Interviewer: The target is the IS1595 family transposase ISCaje6 from Bacillus altitudinis, possibly one domain of it: MKKGTYFFIIILMLFSLAGCRADDRVNNAKVTIGKSQKFSEEEIKDAIECTKEKFEIFDGCTLTDIRYDEEKSNKLTQSYLEYGGGYEAGNTADNVVVLMSNFEVDSSGGDGSLEPNSTYTDWQWDLVKNIKTGKWEVVDWGY

The starting design is an 80-residue minibinder: MYERVRRKVEAGEPLSERELWALKYIVRGYARMVEDDPEEFRYYLKLLKEVRERILGKNFQLSEEEIEKLRELFEKIAEE

Co-folded model of the target and the binder:
């Protein structure tokens, strides 16, 4: 095997790894945490980080902002509980949060499922806190 | 609630605010079911956003076009 061929293969592998930074698609998002009577600021930060981790499946998308507004979250929590299967799953308002976000889509359209070169605004993330572990889980998203 | 919402949409009858919230989750659930089909996903994601905008703007009257899209949705759910 030629030295040049082997060296070229190694460079391609390194370039591929260096060119794909998923955290850049979430870490520059503007984060807004409004006042809460229900959750500590740390609990809300944990929910936001959980959402950023889930957002990584949105290939070709960049999260531009993510927001907690308690009045809005309470309203959308009730609709999730009543109409989104939340009560049937054993949840209550005490362990549910709804976050709002905006994100941009590149020319690929994500995996082709989203509108290329567009912005999605006021995208919801429904999260449930596991009472036993204290950890959040994203259980639904969309409008 | 599902059966009432379906019957009223198919008949073109007005929905209450609570029925529109239920409809939003019916549309959202179907969009999630077809998320691996890009054309279907985008189609129902757009319909979902339209329904939410009506609820938030307190404009509960669905257009004829929206009703036809929803009738199509309910036919697809029945095929599943």
């Amino acid at each position: 095997m030629k030295k040049g061929t082997y060296f070229f293969i190694i460079i391609l592998m390194l370039f591929s790894l260096a060119g794909c930074r998923a955290d850049d698609r979430v870490n520059n998002a503007k984060v807004t945490i409004g006042k809460s009577q229900k959750f500590s600021e740390e609990e809300i930060k944990d929910a936001i980080e959980c959402t950023k981790e889930k957002f990584e499946i949105f290939d070709g998308c960049t999260l531009t902002d993510i927001r907690y507004d308690e009045e809005k979250s309470n309203k959308l929590t009730q609709s999730y509980l009543e109409y989104g299967g939340g009560y049937e799953a054993g949840n209550t308002a005490d362990n549910v949060v709804v976050l709002m976000s905006n994100f941009e889509v590149d020319s690929s359209g994500g995996d082709g499922s989203l509108e290329p070169n567009s912005t999605y605004t006021d995208w919801q993330w429904d999260l449930v806190k596991n009472i036993k572990t204290g950890k959040w889980e994203v259980v639904d998203w969309g409008y | 609630m599902y059966e009432r919402v379906r019957r009223k949409v198919e008949a073109g009858e007005p929905l209450s605010e609570r029925e529109l919230w239920a409809l939003k989750y019916i549309v959202r659930g179907y969009a999630r079911m077809v998320e691996d089909d890009p054309e279907e996903f985008r189609y129902y994601l757009k319909l979902l956003k339209e329904v939410r905008e009506r609820i938030l703007g307190k404009n509960f009257q669905l257009s004829e076009e929206e009703i036809e899209k929803l009738r199509e949705l309910f036919e697809k759910i029945a095929e599943e």

Where do they meet?

Designer: The binder's second and third helices cover a helical stretch of the target around Ser79 and Tyr83, strands carrying Trp123, Asp126 and Asp140, a loop around Ser113, and the terminal Tyr143. All structures and outcomes here are computed, and no affinity has been measured.

Interviewer: What does Tyr25Arg do in the binder's second helix?

Designer: The modelled interaction gets weaker. Tyrosine hydrogen-bonds to the target's Ser79 and lies against Ser79, Tyr80, Tyr83 and Gly84. Arginine bonds to the Ser79 backbone and forms a salt bridge with Asp140, but packs against only Tyr83 and Gly84. The charge pair apparently cannot make up for the ring's broad surface.

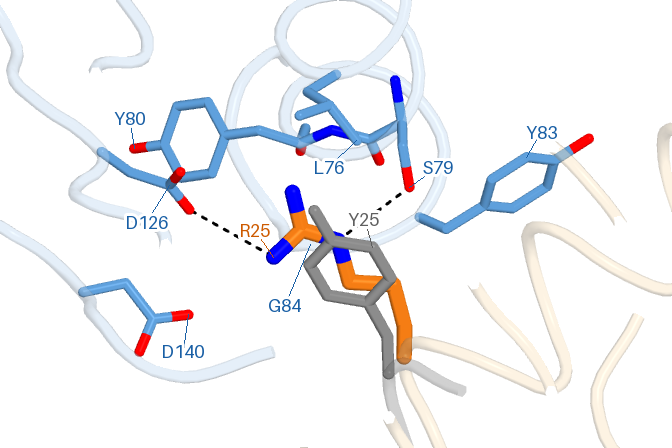
Tyr25Arg near the target's Ser79, Tyr83 and Asp140, with the old side chain gray, the new one orange and target residues blue. Here and below, any dashes link polar atoms that lie close in one sampled model; a bond that most other predictions lack is treated as absent in the text.

Interviewer: And Trp21Tyr with Tyr30Arg, in the same helix?

Designer: The prediction is about level, so the starting design stays. Tyr21 keeps tryptophan's packing on the target's Leu76, Ser79 and Tyr83 and adds Lys75. Position 30 makes no lasting contact with either side chain. Salt bridges appear elsewhere, while the binder's Lys24 loses its hydrogen bond to the target's Tyr143 backbone.

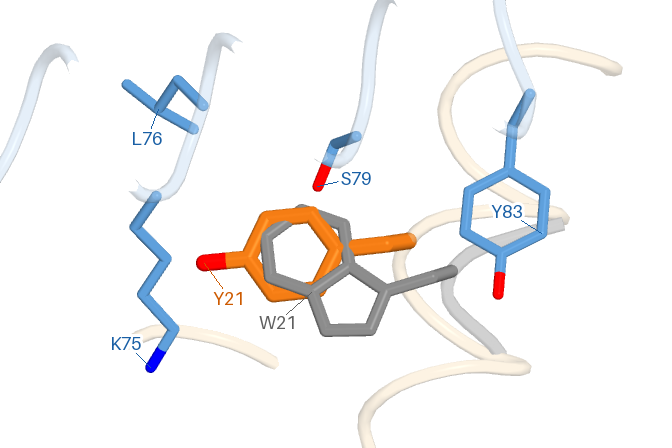
Trp21Tyr beside the target's Lys75, Leu76, Ser79 and Tyr83.

Interviewer: What about Arg28Ile with Pro38Glu?

Designer: That is a large predicted loss, and the model finds no dependable placement for the binder. Arg28 normally pairs with the target's Asp126 and Asp140 and bonds to the Tyr143 backbone, which an isoleucine side chain cannot do. Pro38, in the third helix, rests on the target's Gly112 and Ser113. Either edit could be responsible.

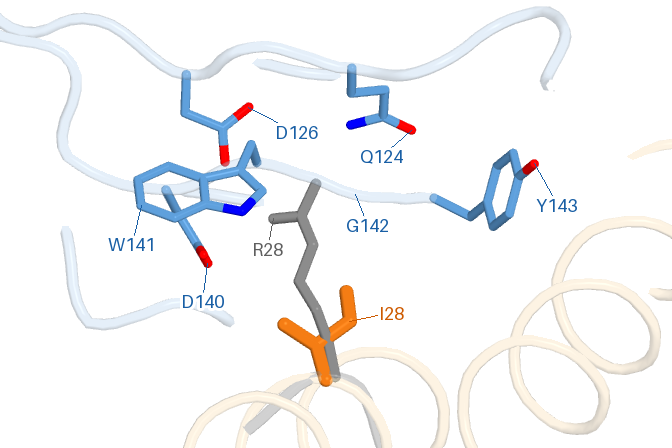
Arg28Ile laid onto the earlier design's pose, near the target's Asp126, Asp140 and Tyr143.

Interviewer: How does Met1Val with Lys49Ala fare?

Designer: It is less likely to bind, by the model. At the binder's tip, valine packs on the target's Tyr83, which methionine only grazes. In the third helix, Ala49 still touches the target's Tyr143, but the binder's Arg52 loses its bond to the Asp122 backbone. Shortening the lysine may loosen that region, though the edits are not separated.

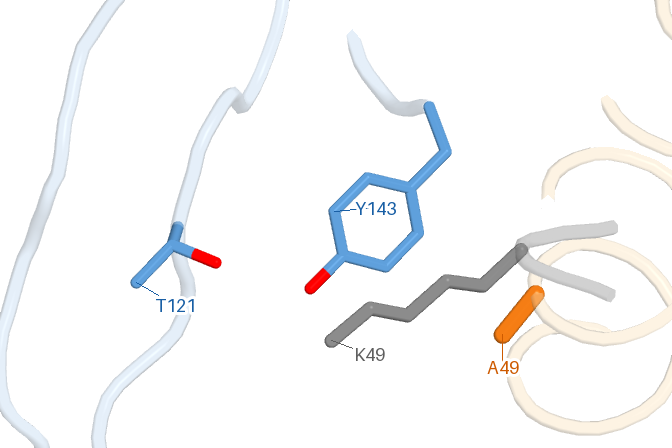
Lys49Ala beside the target's Thr121 and Tyr143.

Interviewer: And Leu45Pro, in the third helix?

Designer: The modelled interaction becomes far weaker, with no reliable pose. Leucine sits against the target's Trp123 and Tyr143. Proline lacks the backbone hydrogen that a helix needs, so it probably distorts this one along its contact face.

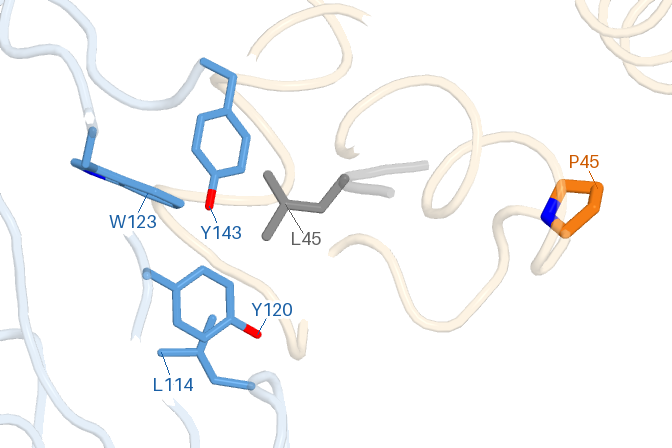
Leu45Pro laid onto the earlier design's pose, near the target's Trp123 and Tyr143.

Interviewer: What happens with Tyr25Ser and Lys49Glu?

Designer: They bring a large predicted loss, and the binder's position is too uncertain to read new contacts. Serine is too small to cover the target's helix as Tyr25 does. Glutamate reverses the charge of a residue resting on Tyr143, in an acidic part of the target. Both are plausible causes.

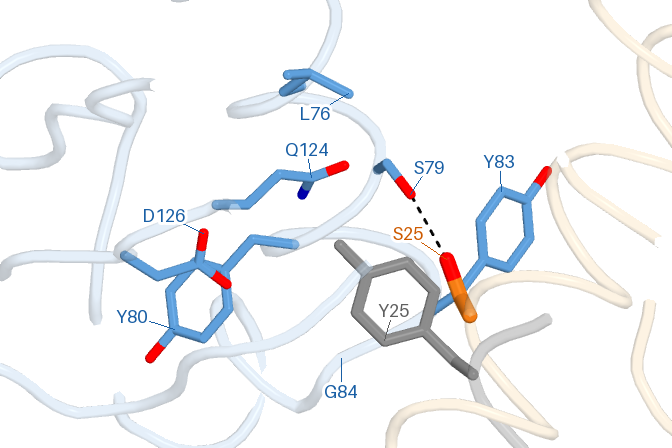
Tyr25Ser near the target's Ser79, Tyr80, Tyr83 and Gly84.

Interviewer: What does Tyr30Arg do alone?

Designer: It gives a large predicted gain and becomes the running best. Neither side chain holds a contact with the target, so direct contacts do not explain it. Elsewhere, the binder's Arg42 gains a hydrogen bond to the target's Ser113 backbone, and Lys49 bonds to Thr121, while some packing is lost. The effect may come through the binder's own structure or charge. The earlier level result suggests that Trp21Tyr cancels this benefit.

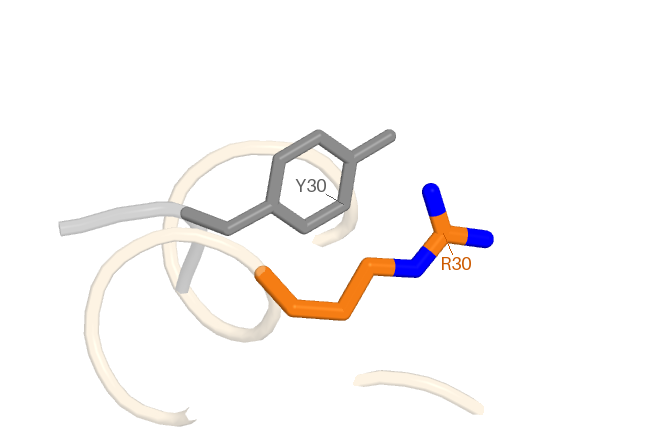
Tyr30Arg, with no target residue close enough to be drawn.

Interviewer: With Arg30 carried forward, what about Arg52Gln?

Designer: The prediction hardly moves, and Arg52 stays. Glutamine preserves the hydrogen bond to the target's Asp122 backbone and the packing on Tyr143, but loses the bond to Gln124. A positive charge seems optional at this spot on the third helix.

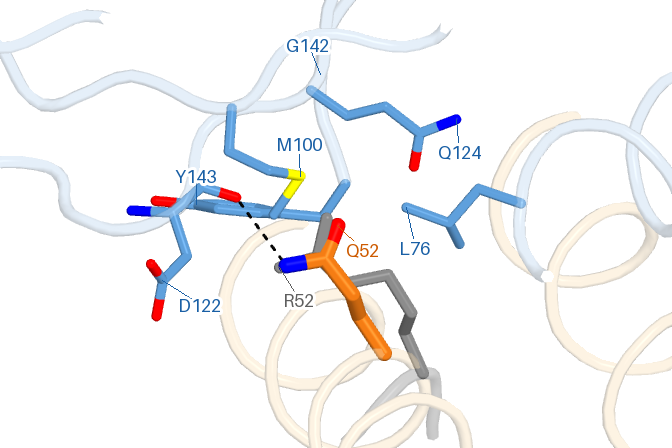
Arg52Gln beside the target's Asp122, Gln124 and Tyr143.

Interviewer: And Arg28Glu with Phe41Leu?

Designer: Binding is less likely than for the running best, by the model. Arginine's salt bridges to the target's Asp126 and Asp140 give way to a negative charge near Asp140, which should repel. In the third helix, Leu41 only brushes the target's Ser113, where phenylalanine packs. The charge reversal is a natural suspect, but it is not isolated.

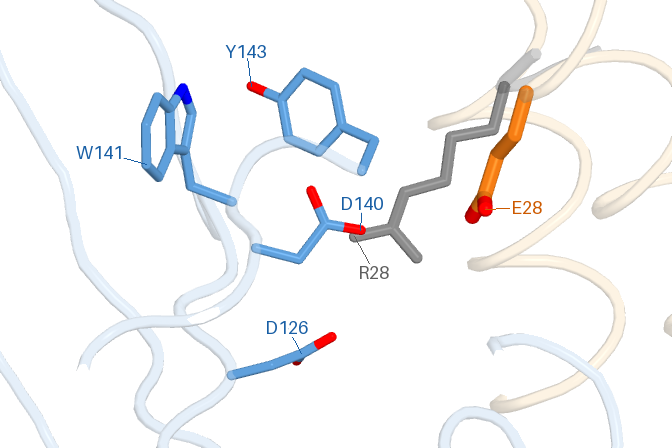
Arg28Glu near the target's Asp126 and Asp140.

Interviewer: How about Trp21His with Arg28Lys?

Designer: The modelled interaction gets stronger, and this becomes the running best. Histidine gives up the target's Leu76 but still packs on Ser79 and Tyr83, and it hydrogen-bonds to Ser79 as the binder's Tyr25 stops doing so. Lysine loses the target's Asp126, keeps the Asp140 salt bridge and bonds to the backbones of Trp141 and Tyr143. The binder's Glu17 also pairs with the target's Lys75. Both new side chains seem well matched to their polar partners, but neither can take the credit alone.

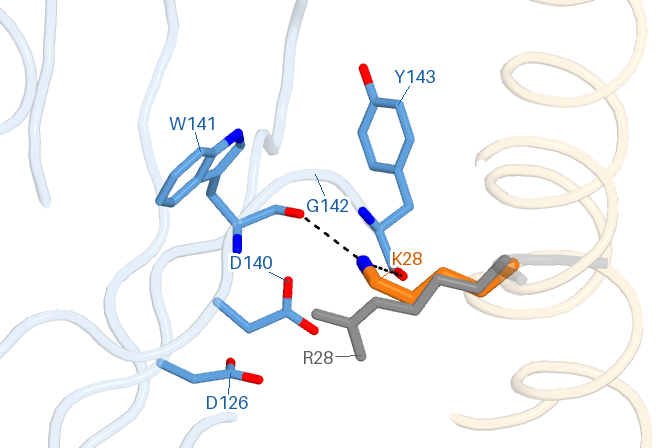
Arg28Lys beside the target's Asp126, Asp140, Trp141 and Tyr143.

Interviewer: Building on His21, Lys28 and Arg30, what do Arg32His and Phe41Ser do?

Designer: The result is a predicted loss. Arg32, in the second helix, forms a salt bridge with the target's Asp140, which the shorter, mostly neutral histidine scarcely reaches. Ser41 loses phenylalanine's contact with the target's Ser113. Each edit removes an interaction, so both may contribute.

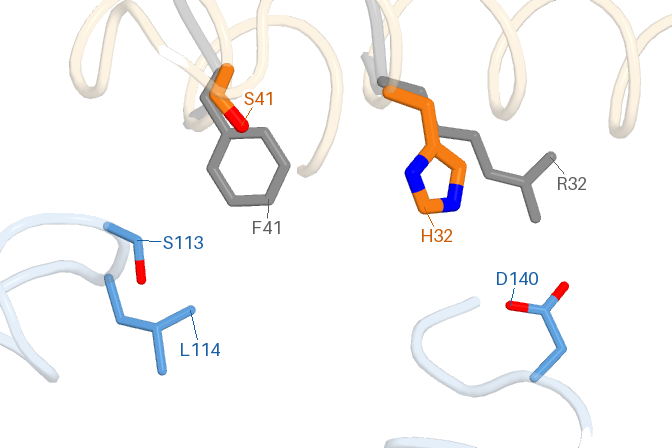
Arg32His and Phe41Ser near the target's Asp140, Ser113 and Leu114.

Interviewer: And Leu45Thr?

Designer: It is about as likely to bind as the running best, by the model, and leucine stays. Threonine keeps the target's Tyr143 and loses Trp123. That tolerance suggests proline's trouble here lies in the backbone more than in lost packing.

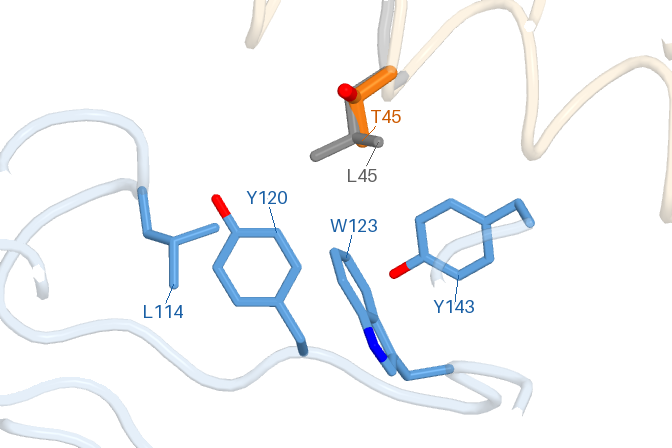
Leu45Thr beside the target's Trp123 and Tyr143.

Interviewer: What about Glu17Trp, early in the second helix?

Designer: There is no clear predicted change, so Glu17 remains. Its salt bridge to the target's Lys75 disappears, and tryptophan finds no stable partner. The backbone of the binder's Leu56 bonds to Lys75 instead. The salt bridge looks dispensable.

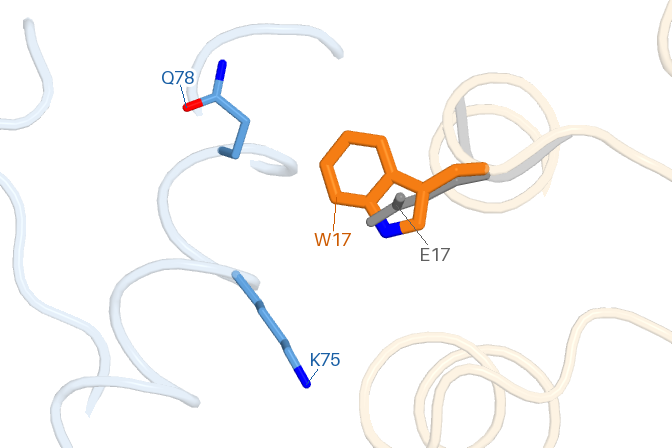
Glu17Trp near the target's Lys75 and Gln78.

Interviewer: How does Tyr25Leu compare?

Designer: The modelled interaction is much weaker. Tyrosine spans the target's Ser79, Tyr83 and Gly84, while leucine touches only Tyr83. Tyr25 no longer hydrogen-bonds to Ser79 in the running best, so its value probably lies in the flat ring. That reading also fits the arginine and serine variants.

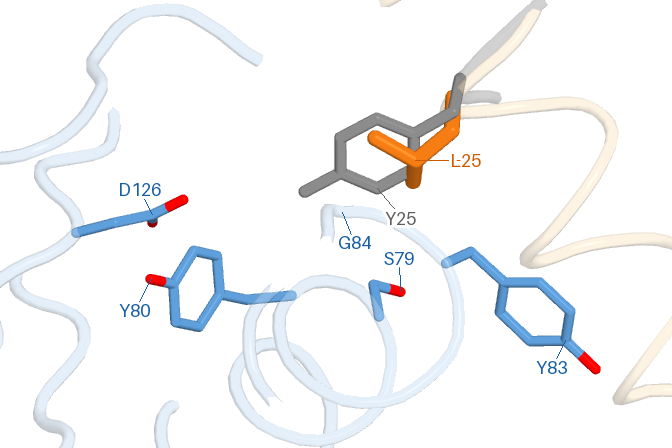
Tyr25Leu beside the target's Ser79, Tyr83 and Gly84.

Interviewer: And Leu48Ile, in the third helix?

Designer: A large predicted loss follows. Both side chains pack on the target's Tyr143, so that contact does not explain it. However, the binder's Lys28 loses its bond to the Tyr143 backbone, and the Glu17 salt bridge goes too. Isoleucine branches next to the backbone and may disturb the fit around the target's terminus.

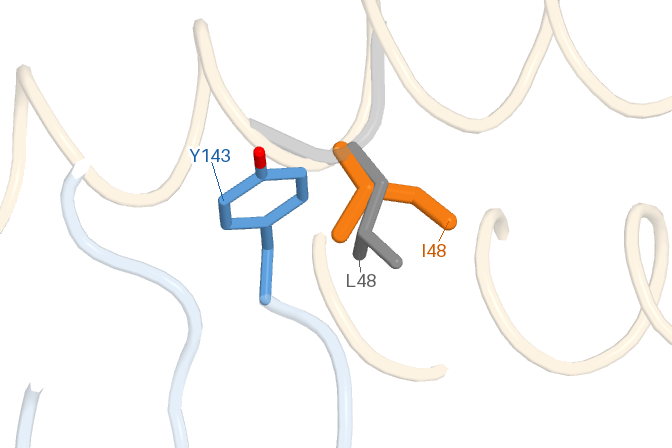
Leu48Ile beside the target's Tyr143.

Interviewer: What does Leu48Phe do?

Designer: It makes binding less likely, by the model. The binder adopts another pose, with Phe48 on the target's Tyr83 instead of Tyr143. The ring may be too bulky for the original arrangement. Taken with isoleucine, this suggests that shape matters here beyond hydrophobicity.

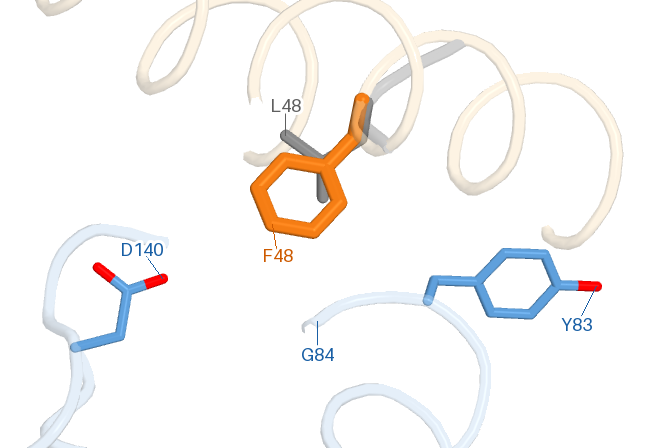
Leu48Phe, with the old binder laid onto the new pose, near the target's Tyr83, Gly84 and Asp140.

Interviewer: What about His21Lys with Lys58Gly?

Designer: The modelled interaction weakens sharply, and the pose changes. Histidine's hydrogen bond to the target's Ser79 and its packing on Ser79 and Tyr83 are replaced by a lysine salt bridge to Asp111. Gly58, in a binder loop, removes a positive charge near the target's Lys75 and has no regular contact. Losing the ring at 21 may unseat the binder, but glycine could also loosen the loop.

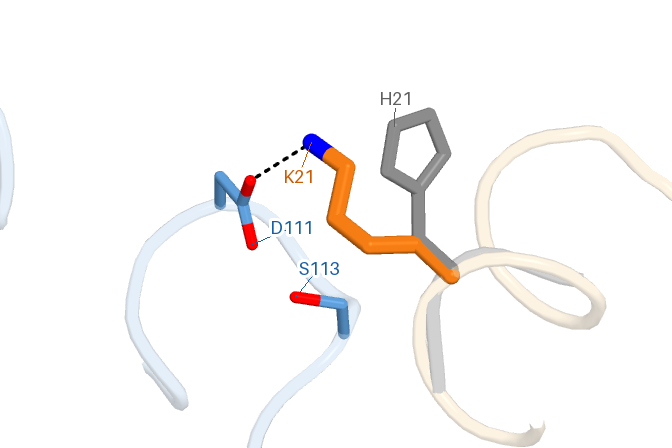
His21Lys, with the old binder laid onto the new pose, near the target's Asp111 and Ser113.

Interviewer: And Pro38Val?

Designer: That is a predicted loss. Proline rests on the target's Gly112, whereas valine packs on Ser113, and the binder's Glu17 loses its salt bridge. These shifts explain little. Proline often suits the start of a helix and may help position this one against the target's loop.

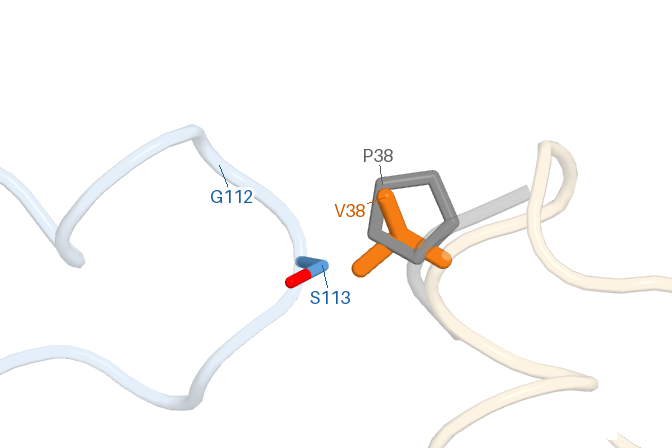
Pro38Val beside the target's Gly112 and Ser113.

Interviewer: Which design comes out best overall?

Designer: The one carrying Trp21His, Arg28Lys and Tyr30Arg. Its predicted interface is confident, and by the model it is far more likely to bind than the starting design.

Its sequence is: MYERVRRKVEAGEPLSERELHALKYIVKGRARMVEDDPEEFRYYLKLLKEVRERILGKNFQLSEEEIEKLRELFEKIAEE

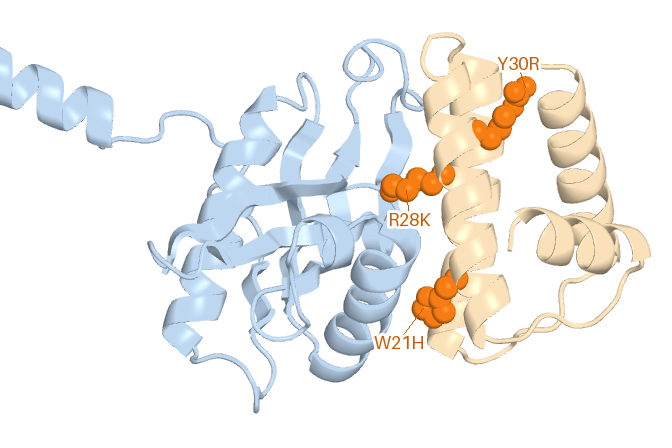
The whole final complex, with the target pale blue, the binder pale orange and side chains that differ from the start as orange spheres.

Interviewer: So what does this target want from a binder?

Designer: Against the target's Ser79 and Tyr83, the predictions favor rings: tyrosine at binder position 25, and histidine at 21 in combination with Lys28. Near the target's Asp140 they favor positive side chains, Lys28 and Arg32, although those positions only change alongside others. They also favor Arg30, away from the interface, for reasons that remain unclear.

On the binder's third helix, they favor leucine at 48 against the target's Tyr143 and proline at 38 by its loop. The best design also keeps Phe41 and Arg42 against that loop, and Lys49 bonded to the target's Thr121. There is more freedom at binder positions 17, 45 and 52, where tryptophan, threonine and glutamine respectively make little predicted difference.

The predictions argue against replacing the ring at 25, reshaping the side chain at 48 or putting proline at 45. More tentatively, they disfavor negative charge at 28 or 49, facing the acidic side of the target.